Q: The target is SKA complex subunit 1 from Glires, possibly a single domain of it.

Target sequence: MKSRLTYCQINDIIKEINKAVVSKYKIMHQPKASMSSVKRNLYQRFINEETKDTKGHHFIVEADIKEFTALKVDKRFYVIMHILRHCHRLSEVRGGGLTRYVIT

Starting minibinder: SEEERLRRLSRIALKAVIILAFALLDNPGEDVLDEIEEAIRRKSGYPGVVRALREYFRRVRRAIREGKDDEIIDILKEMLDEVTNPAFFAQ

Co-folded model of the target and the binder:
């Protein structure tokens, strides 16, 4: 009983995280000339965040969670992300003081 | 085999710790901890899990009694890391 409720909670969180992924890469696929100044600033951040370890993978960071989802980035969030990593539902790629999340 | 047994214990413990984590994040209470510890103890094949997690349950219980919510979170993260390593359940 409790385990089914827990897996529903996990799936709901993954769904929210996927909203951030979709929103980020929708912006990245726009022609740069058609972007508002706000979207151009986001685009520049997205490019600056890329590393060789994320090449070929869609990823997001905490700023994307804040920008595109209703999830709060607090201590509860970090426990939940830790759980998702151990459940093999996401991977973490760290570098330059930034944690990047790849949905798997 | 022994490796298969340890991996099984790891999977069981991980499931239990995840349930515990979501429950304690909602309501950090000794009654919640007791309920989950008892559920693990009741199931056949879990005595090794209860034994391996005994110290973590003591630490969590102490943190709950002292109202140290941040410490509960830290202990839960340690538990998650530890139980995903099958070697944790070995002698």
């Amino acid at each position: 009983m409790k385990s089914r409720l827990t897996y529903c909670q996990i799936n709901d969180i993954i769904k929210e995280i996927n909203k951030a992924v979709v929103s980020k890469y929708k912006i990245m696929h726009q022609p740069k000339a058609s972007m508002s100044s706000v979207k151009r600033n986001l685009y520049q951040r997205f490019i600056n965040e890329e590393t060789k370890d994320t090449k070929g993978h869609h990823f997001i960071v905490e700023a994307d969670i804040k920008e595109f989802t209703a999830l709060k980035v607090d201590k509860r969030f970090y426990v939940i992300m830790h759980i998702l990593r151990h459940c093999h539902r996401l991977s973490e790629v760290r570098g330059g003081g930034l944690t990047r999340y790849v949905i798997t | 085999s022994e490796e298969e047994r340890l991996r099984r214990l790891s999977r069981i413990a991980l499931k239990a710790v995840i349930i515990l984590a979501f429950a304690l994040l909602d309501n950090p209470g000794e009654d919640v901890l007791d309920e989950i510890e008892e559920a693990i103890r009741r199931k056949s094949g879990y005595p090794g899990v209860v034994r391996a997690l005994r110290e973590y349950f003591r630490r969590v219980r102490r943190a709950i009694r002292e109202g140290k919510d941040d410490e509960i979170i830290d202990i839960l993260k340690e538990m998650l890391d530890e139980v995903t390593n099958p070697a944790f359940f070995a002698q």

A: All structures and binding effects discussed here are computed, not measured.

Q: If L80I and D81E are the only edits to the starting binder, does binding stay the same?

A: No, it is predicted to decrease, so neither is kept. In the binder's fourth helix, Leu80 rests against target His82 and Ile83, and isoleucine also reaches target His86. Binder Asp81 forms a salt bridge with target Arg85 and hydrogen bonds to His82 and His86; glutamate loses the bond to His82. That loss or isoleucine's different branching could be responsible.

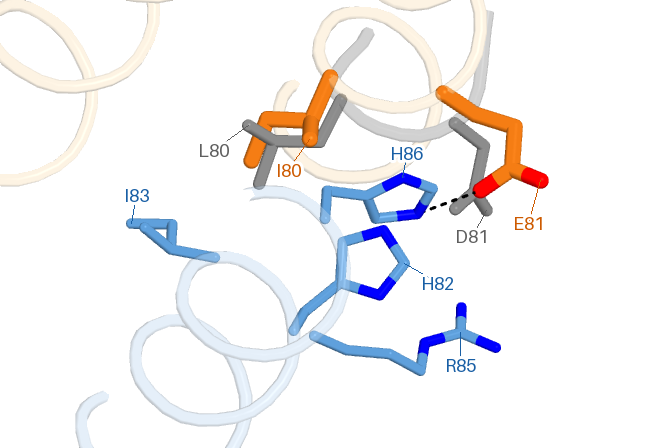
L80I and D81E are shown with target His82, Ile83, Arg85 and His86, with old side chains gray, new ones orange and target residues blue. Here and below, any dashes link polar atoms that lie close in one sampled model; the text follows the consensus of the predictions, so the two can differ.

Q: Do I19N and L80D impair binding?

A: Yes, predicted binding is severely impaired, and the binder has no reliable placement. In the starting design, Ile19 of the first helix lies against target Lys2 and Ser3, while binder Leu80 meets target His82 and Ile83. Both edits put polar groups where hydrocarbon side chains pack, which probably makes those surfaces costlier to bury.

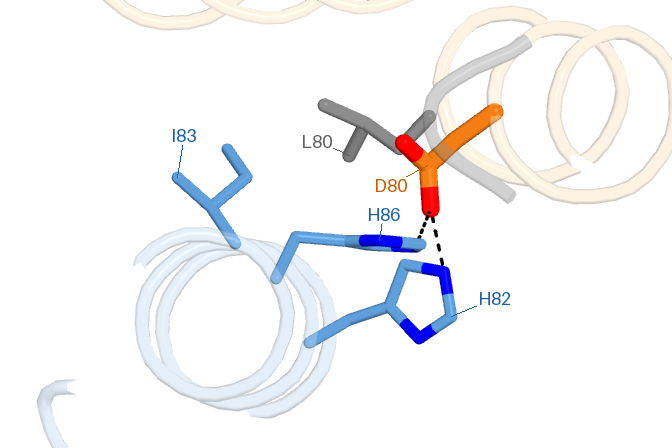
L80D is shown beside target His82, Ile83 and His86.

Q: Does L80T alone sacrifice binding strength?

A: Yes, a great deal of predicted strength is lost, and the model cannot settle on a bound arrangement. Threonine is shorter and more polar than leucine and branches next to the backbone. It probably cannot reproduce leucine's fit against target His82 and Ile83.

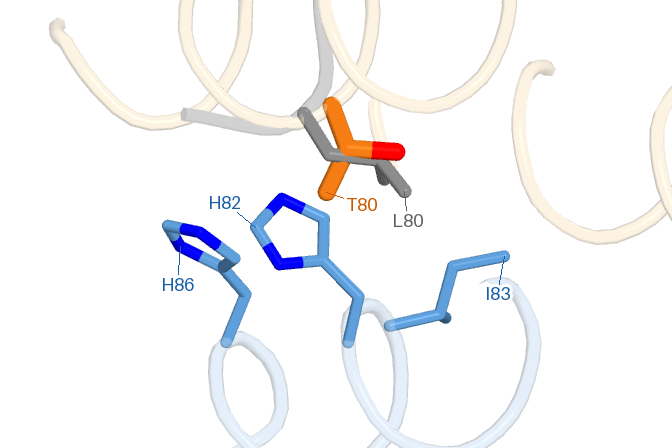
L80T appears with target His82, Ile83 and His86.

Q: With D69E and T84A as the only differences, is binding unchanged?

A: No, it is expected to increase, and this becomes the best design so far. Both sit in the binder's fourth helix. Position 69 has no lasting target contact with either side chain, and Ala84 leans on target His86 as threonine does. Binder Phe22 loses its contact with target Ile80, so the contacts don't explain the gain. Alanine's preference for helices may help, but neither edit is tested alone.

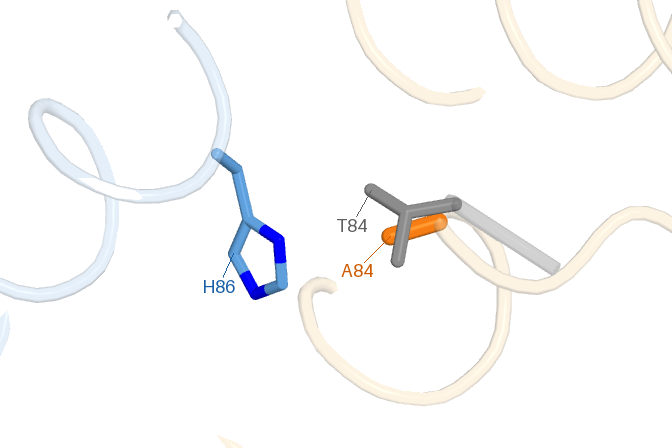
T84A is shown next to target His86.

Q: Does adding A13L and I19Y impair binding?

A: Yes, modelled binding is weaker, and both are dropped. Position 13, in the binder's first helix, makes no consistent target contact as alanine or leucine. Binder Ile19 touches target Lys2 and Ser3, whereas tyrosine keeps only Lys2. The ring may fit poorly, or Leu13 may disturb the binder's own packing.

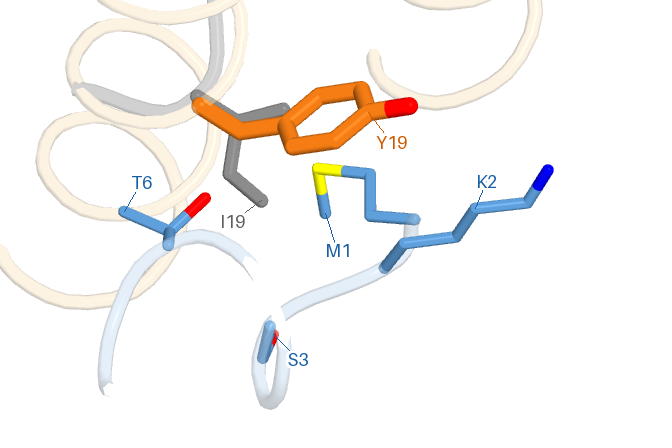
I19Y is drawn with target Met1, Lys2, Ser3 and Thr6.

Q: Do A21R and E35D cost binding strength?

A: Yes, the predicted cost is large, with no dependable bound structure. Binder Ala21, in the first helix, only grazes target Ile83, and a long, charged arginine may be hard to accommodate by that hydrophobic residue. Binder Glu35, in the second helix, forms a salt bridge with target Lys2 that the shorter aspartate might not reach.

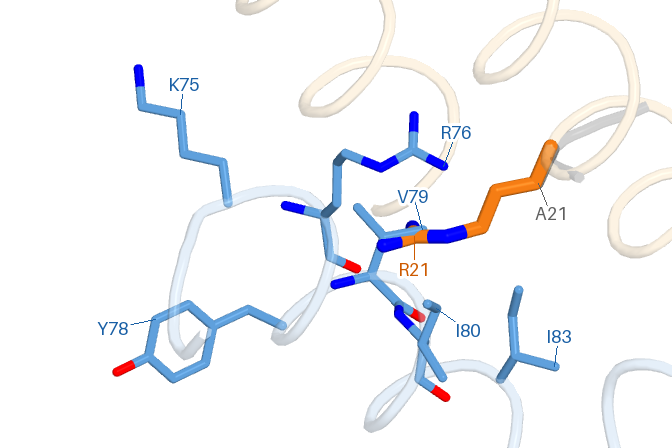
A21R, laid onto the earlier design's pose, is shown with target Lys75, Arg76, Tyr78, Val79, Ile80 and Ile83.

Q: Would binding hold steady with L80E and D81N?

A: No, it is predicted to fall sharply, leaving the binder's position uncertain. Binder Leu80 packs against target Ile83, and binder Asp81 pairs with target Arg85 and hydrogen bonds to His86. The edits put a charge on the hydrophobic contact and remove one from the salt bridge, either of which could hurt.

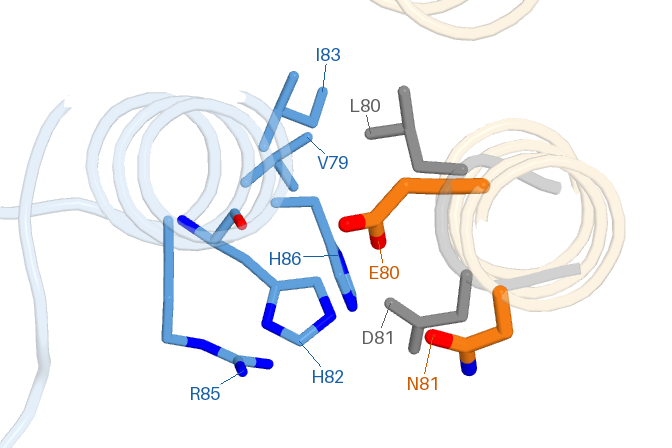
L80E and D81N appear with target Val79, His82, Ile83, Arg85 and His86.

Q: Do F22Y and D26N weaken binding?

A: Yes, greatly in the prediction, which yields no trustworthy complex. Phe22, in the binder's first helix, nestles among target Thr6, Gln9, Ile10, Ile13 and Ile83. Tyrosine's hydroxyl may lack room or a partner in this largely hydrophobic pocket. Binder Asp26 only brushes target Arg76 in the best design so far, though losing its charge could also matter.

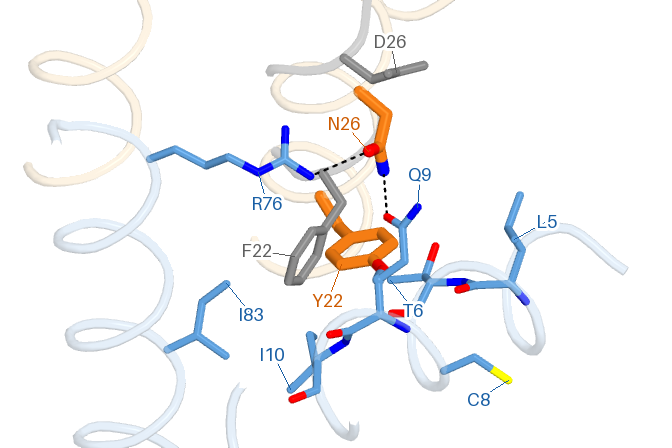
F22Y and D26N are shown with target residues including Thr6, Gln9, Ile10, Arg76 and Ile83.

Q: Is strength sacrificed with F22H and I73D?

A: Yes, computed strength drops steeply, and no clear binding mode emerges. Histidine brings a smaller, more polar ring to the pocket that binder Phe22 fills. Binder Ile73, in the fourth helix, lies against target Lys75 and Val79, and aspartate offers far less nonpolar surface. Both edits plausibly undermine hydrophobic packing.

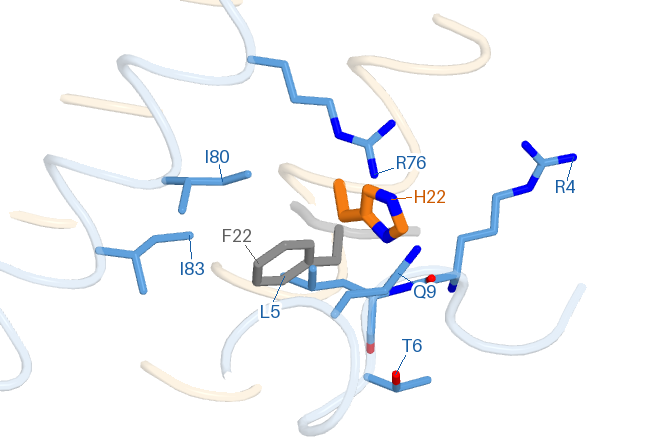
F22H is drawn among target residues including Thr6, Gln9, Ile80 and Ile83.

Q: If I73Y is the only difference from the best design so far, does binding remain the same?

A: No, predicted binding increases, and I73Y is carried forward with D69E and T84A. Binder Tyr73 meets the same target residues as isoleucine, Lys75 and Val79, while binder Ile19 loses touch with target Ser3. The broad ring may cover the valine and the lysine's hydrocarbon stem more fully.

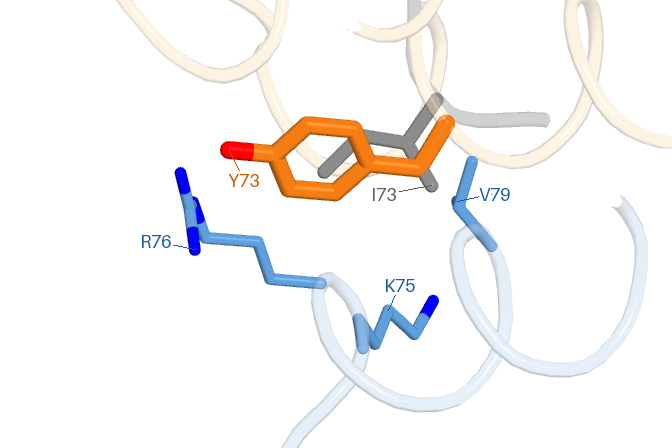
I73Y is shown with target Lys75, Arg76 and Val79.

Q: Does I19E impair binding?

A: No, predicted binding is left about the same, and the edit is not adopted. Binder Ile19 packs against target Lys2, whereas glutamate only skims Lys2 and Thr6. Binder Lys15 gains a hydrogen bond to target Ser3, which may offset the lost packing.

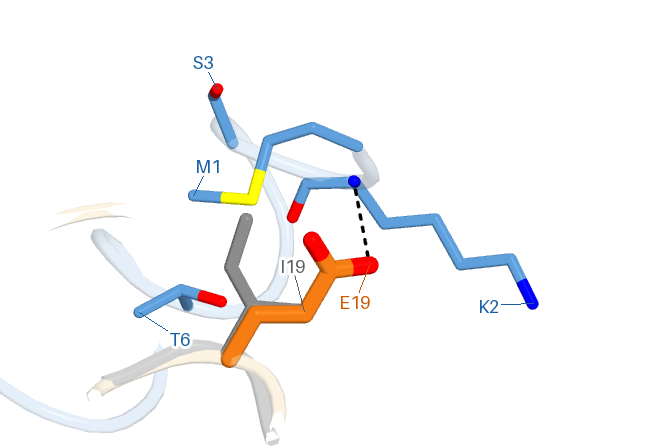
I19E appears beside target Met1, Lys2, Ser3 and Thr6.

Q: Do L14I and L80H give up binding strength?

A: Yes, the expected loss is large, and the binder cannot be placed with confidence. Binder Leu14, in the first helix, rests on target His86, and binder Leu80 on target His82 and Ile83. Isoleucine changes the shape at the first site, while histidine brings a polar ring to the second. Losing Leu80 is a likely cause, though L14I may contribute.

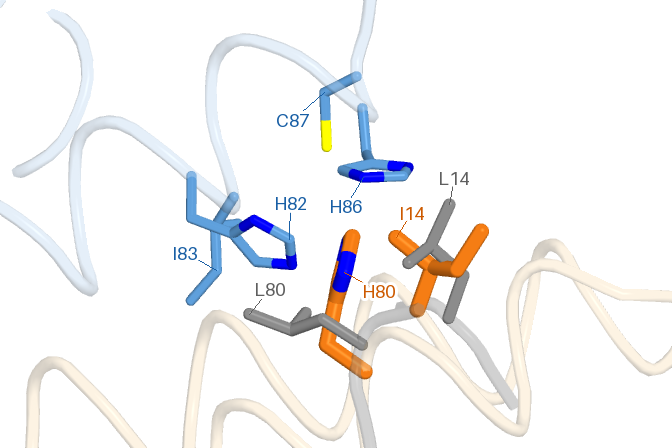
L14I and L80H are shown with target His82, Ile83, His86 and Cys87.

Q: Would binding be the same with just A21S?

A: Yes, it is predicted to be about the same, so the binder keeps Ala21. Alanine and serine both make only glancing contact with target Val79 and Ile83. A hydroxyl seems tolerable here on a small side chain.

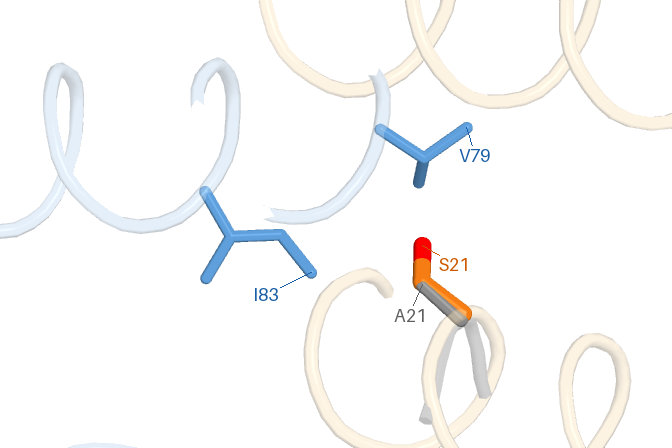
A21S is drawn with target Val79 and Ile83.

Q: Do F22A and D70E harm binding?

A: Yes, modelled binding suffers badly. Binder Ala22 retains target Thr6 but loses Gln9, Ile10, Ile13 and Ile83. Binder Ile18 and Leu80 also come away from target Ile83, suggesting that the ring helps seat its neighbours. In the binder's fourth helix, Glu70 still touches target Lys75 but lacks Asp70's salt bridge, so both edits may share the blame.

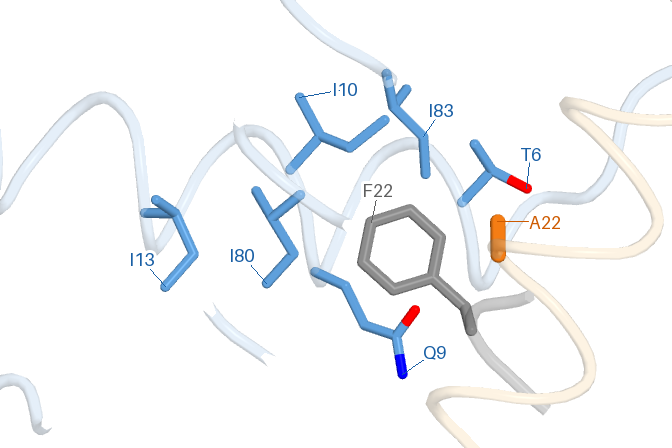
F22A is shown with target Thr6, Gln9, Ile10, Ile13, Ile80 and Ile83.

Q: Do D70P and D81E sacrifice strength?

A: Yes, predicted strength is much lower. Binder Pro70 stays against target Lys75 but cannot form the salt bridge, and proline may strain the helix. Binder Glu81 keeps the salt bridge to target Arg85 and the hydrogen bond to His82, but loses aspartate's packing against His82 and its bond to His86. The two effects can't be separated.

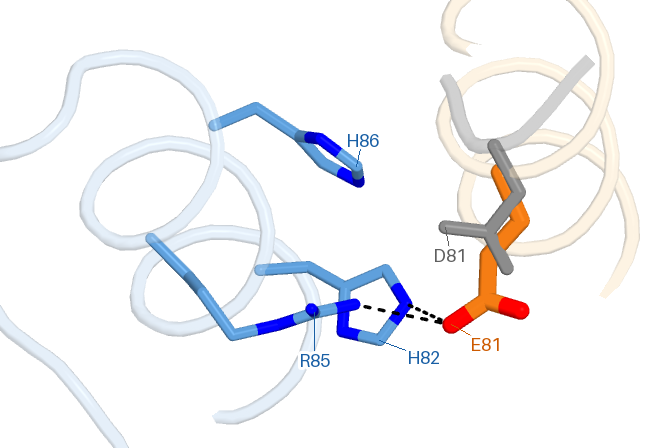
D81E appears with target His82, Arg85 and His86.

Q: If only I18V and K77M are added, does binding stay level?

A: No, it is computed to rise, and both join the best design so far. Val18, in the binder's first helix, keeps isoleucine's contact with target Ile83. In the fourth helix, binder Lys77 touches target Val79 and His82, and methionine extends this to Lys75 and Tyr78. Binder Ala21 now packs against target Ile83 and binder Asp74 against target Lys75, although binder Asp70 loses its salt bridge. A flexible, uncharged methionine plausibly suits this patch, but the gain belongs to the pair.

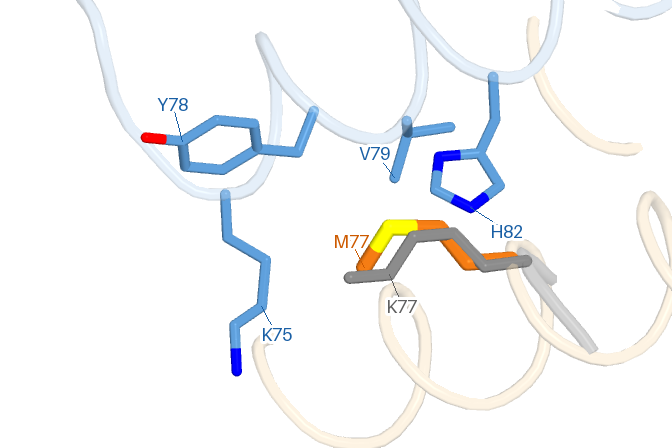
K77M is shown with target Lys75, Tyr78, Val79 and His82.

Q: Is binding impaired by K43L and D70Q?

A: Yes, heavily according to the prediction, which finds no convincing bound position. Lys43, in a binder loop, scarcely reaches target Met1, and binder Asp70 lies against target Lys75. Each edit removes a charge, but these modest contacts don't account for so large a loss.

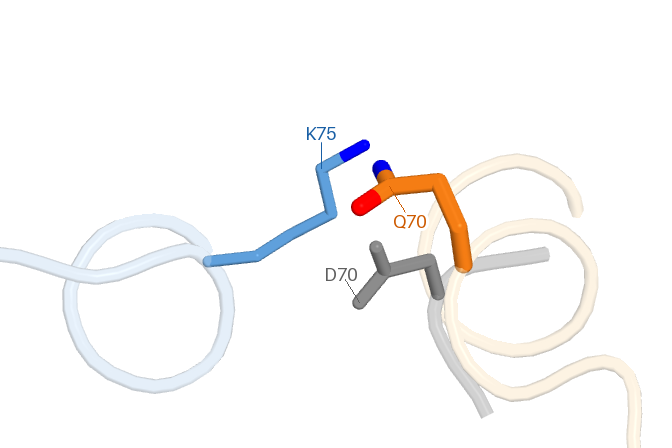
D70Q, laid onto the earlier design's pose, is shown beside target Lys75.

Q: Does L80F cost binding strength?

A: Yes, a large amount of predicted strength. Binder Phe80 keeps target His82 but trades Ile83 for His86. Binder Asp26 gains contact with target Leu5, yet binder Val18 loses target Ile83, and binder Phe22 loses target Gln9 and Ile13. The bulky ring seems to shift the interface, suggesting that this site needs leucine's shape as well as its hydrophobicity.

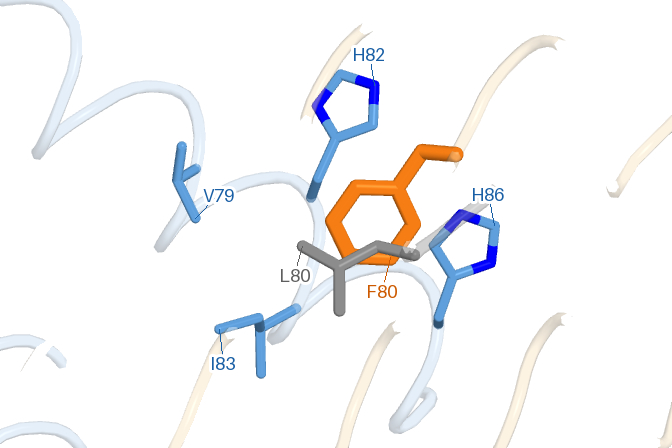
L80F is drawn with target Val79, His82, Ile83 and His86.

Q: Which design comes out best overall?

A: The one carrying I18V, D69E, I73Y, K77M and T84A. It is predicted to bind far better than the start, with a confidently modelled interface.

Its sequence is: SEEERLRRLSRIALKAVVILAFALLDNPGEDVLDEIEEAIRRKSGYPGVVRALREYFRRVRRAIREGKEDEIYDILMEMLDEVANPAFFAQ

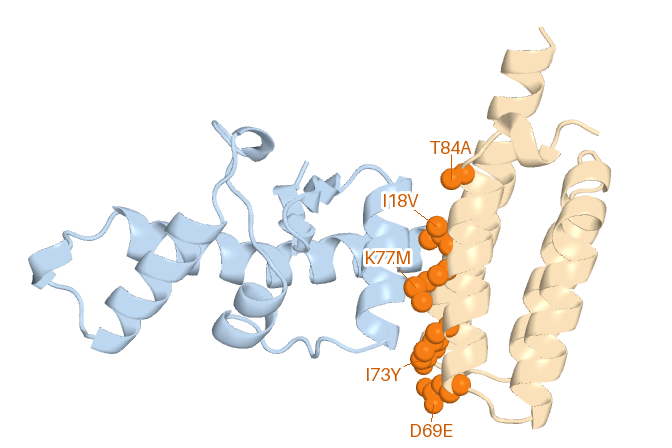
The whole final complex is shown with the target pale blue, the binder pale orange and side chains that differ from the start as orange spheres.

Q: What does this target want from a binder?

A: The predictions favor a closely fitted hydrophobic face built from the binder's first and fourth helices. At its centre, binder Phe22 fills the pocket of target Thr6, Gln9, Ile10, Ile13 and Ile83, and binder Leu80 fits against target His82 and Ile83. Binder Val18 and a small residue at 21 also cover target Ile83, while binder Leu14 and Ala84 meet target His86.

Around target Val79, they favor broad nonpolar coverage from binder Tyr73, Met77 (introduced together with Val18) and Leu25, which also makes a backbone hydrogen bond to target Arg76. Aspartates suit the polar edges, with binder Asp81 engaging target His82, Arg85 and His86, and binder Asp70 and Asp74 beside target Lys75. Binder position 19 tolerates glutamate.

The clearest thing to avoid is replacing binder Leu80, where a smaller polar residue and a larger aromatic one each sharply reduce predicted binding on their own. The predictions also disfavor replacing binder Phe22, Asp70 or Asp81, or placing arginine at 21 or aspartate at 73, though that evidence comes only from paired edits.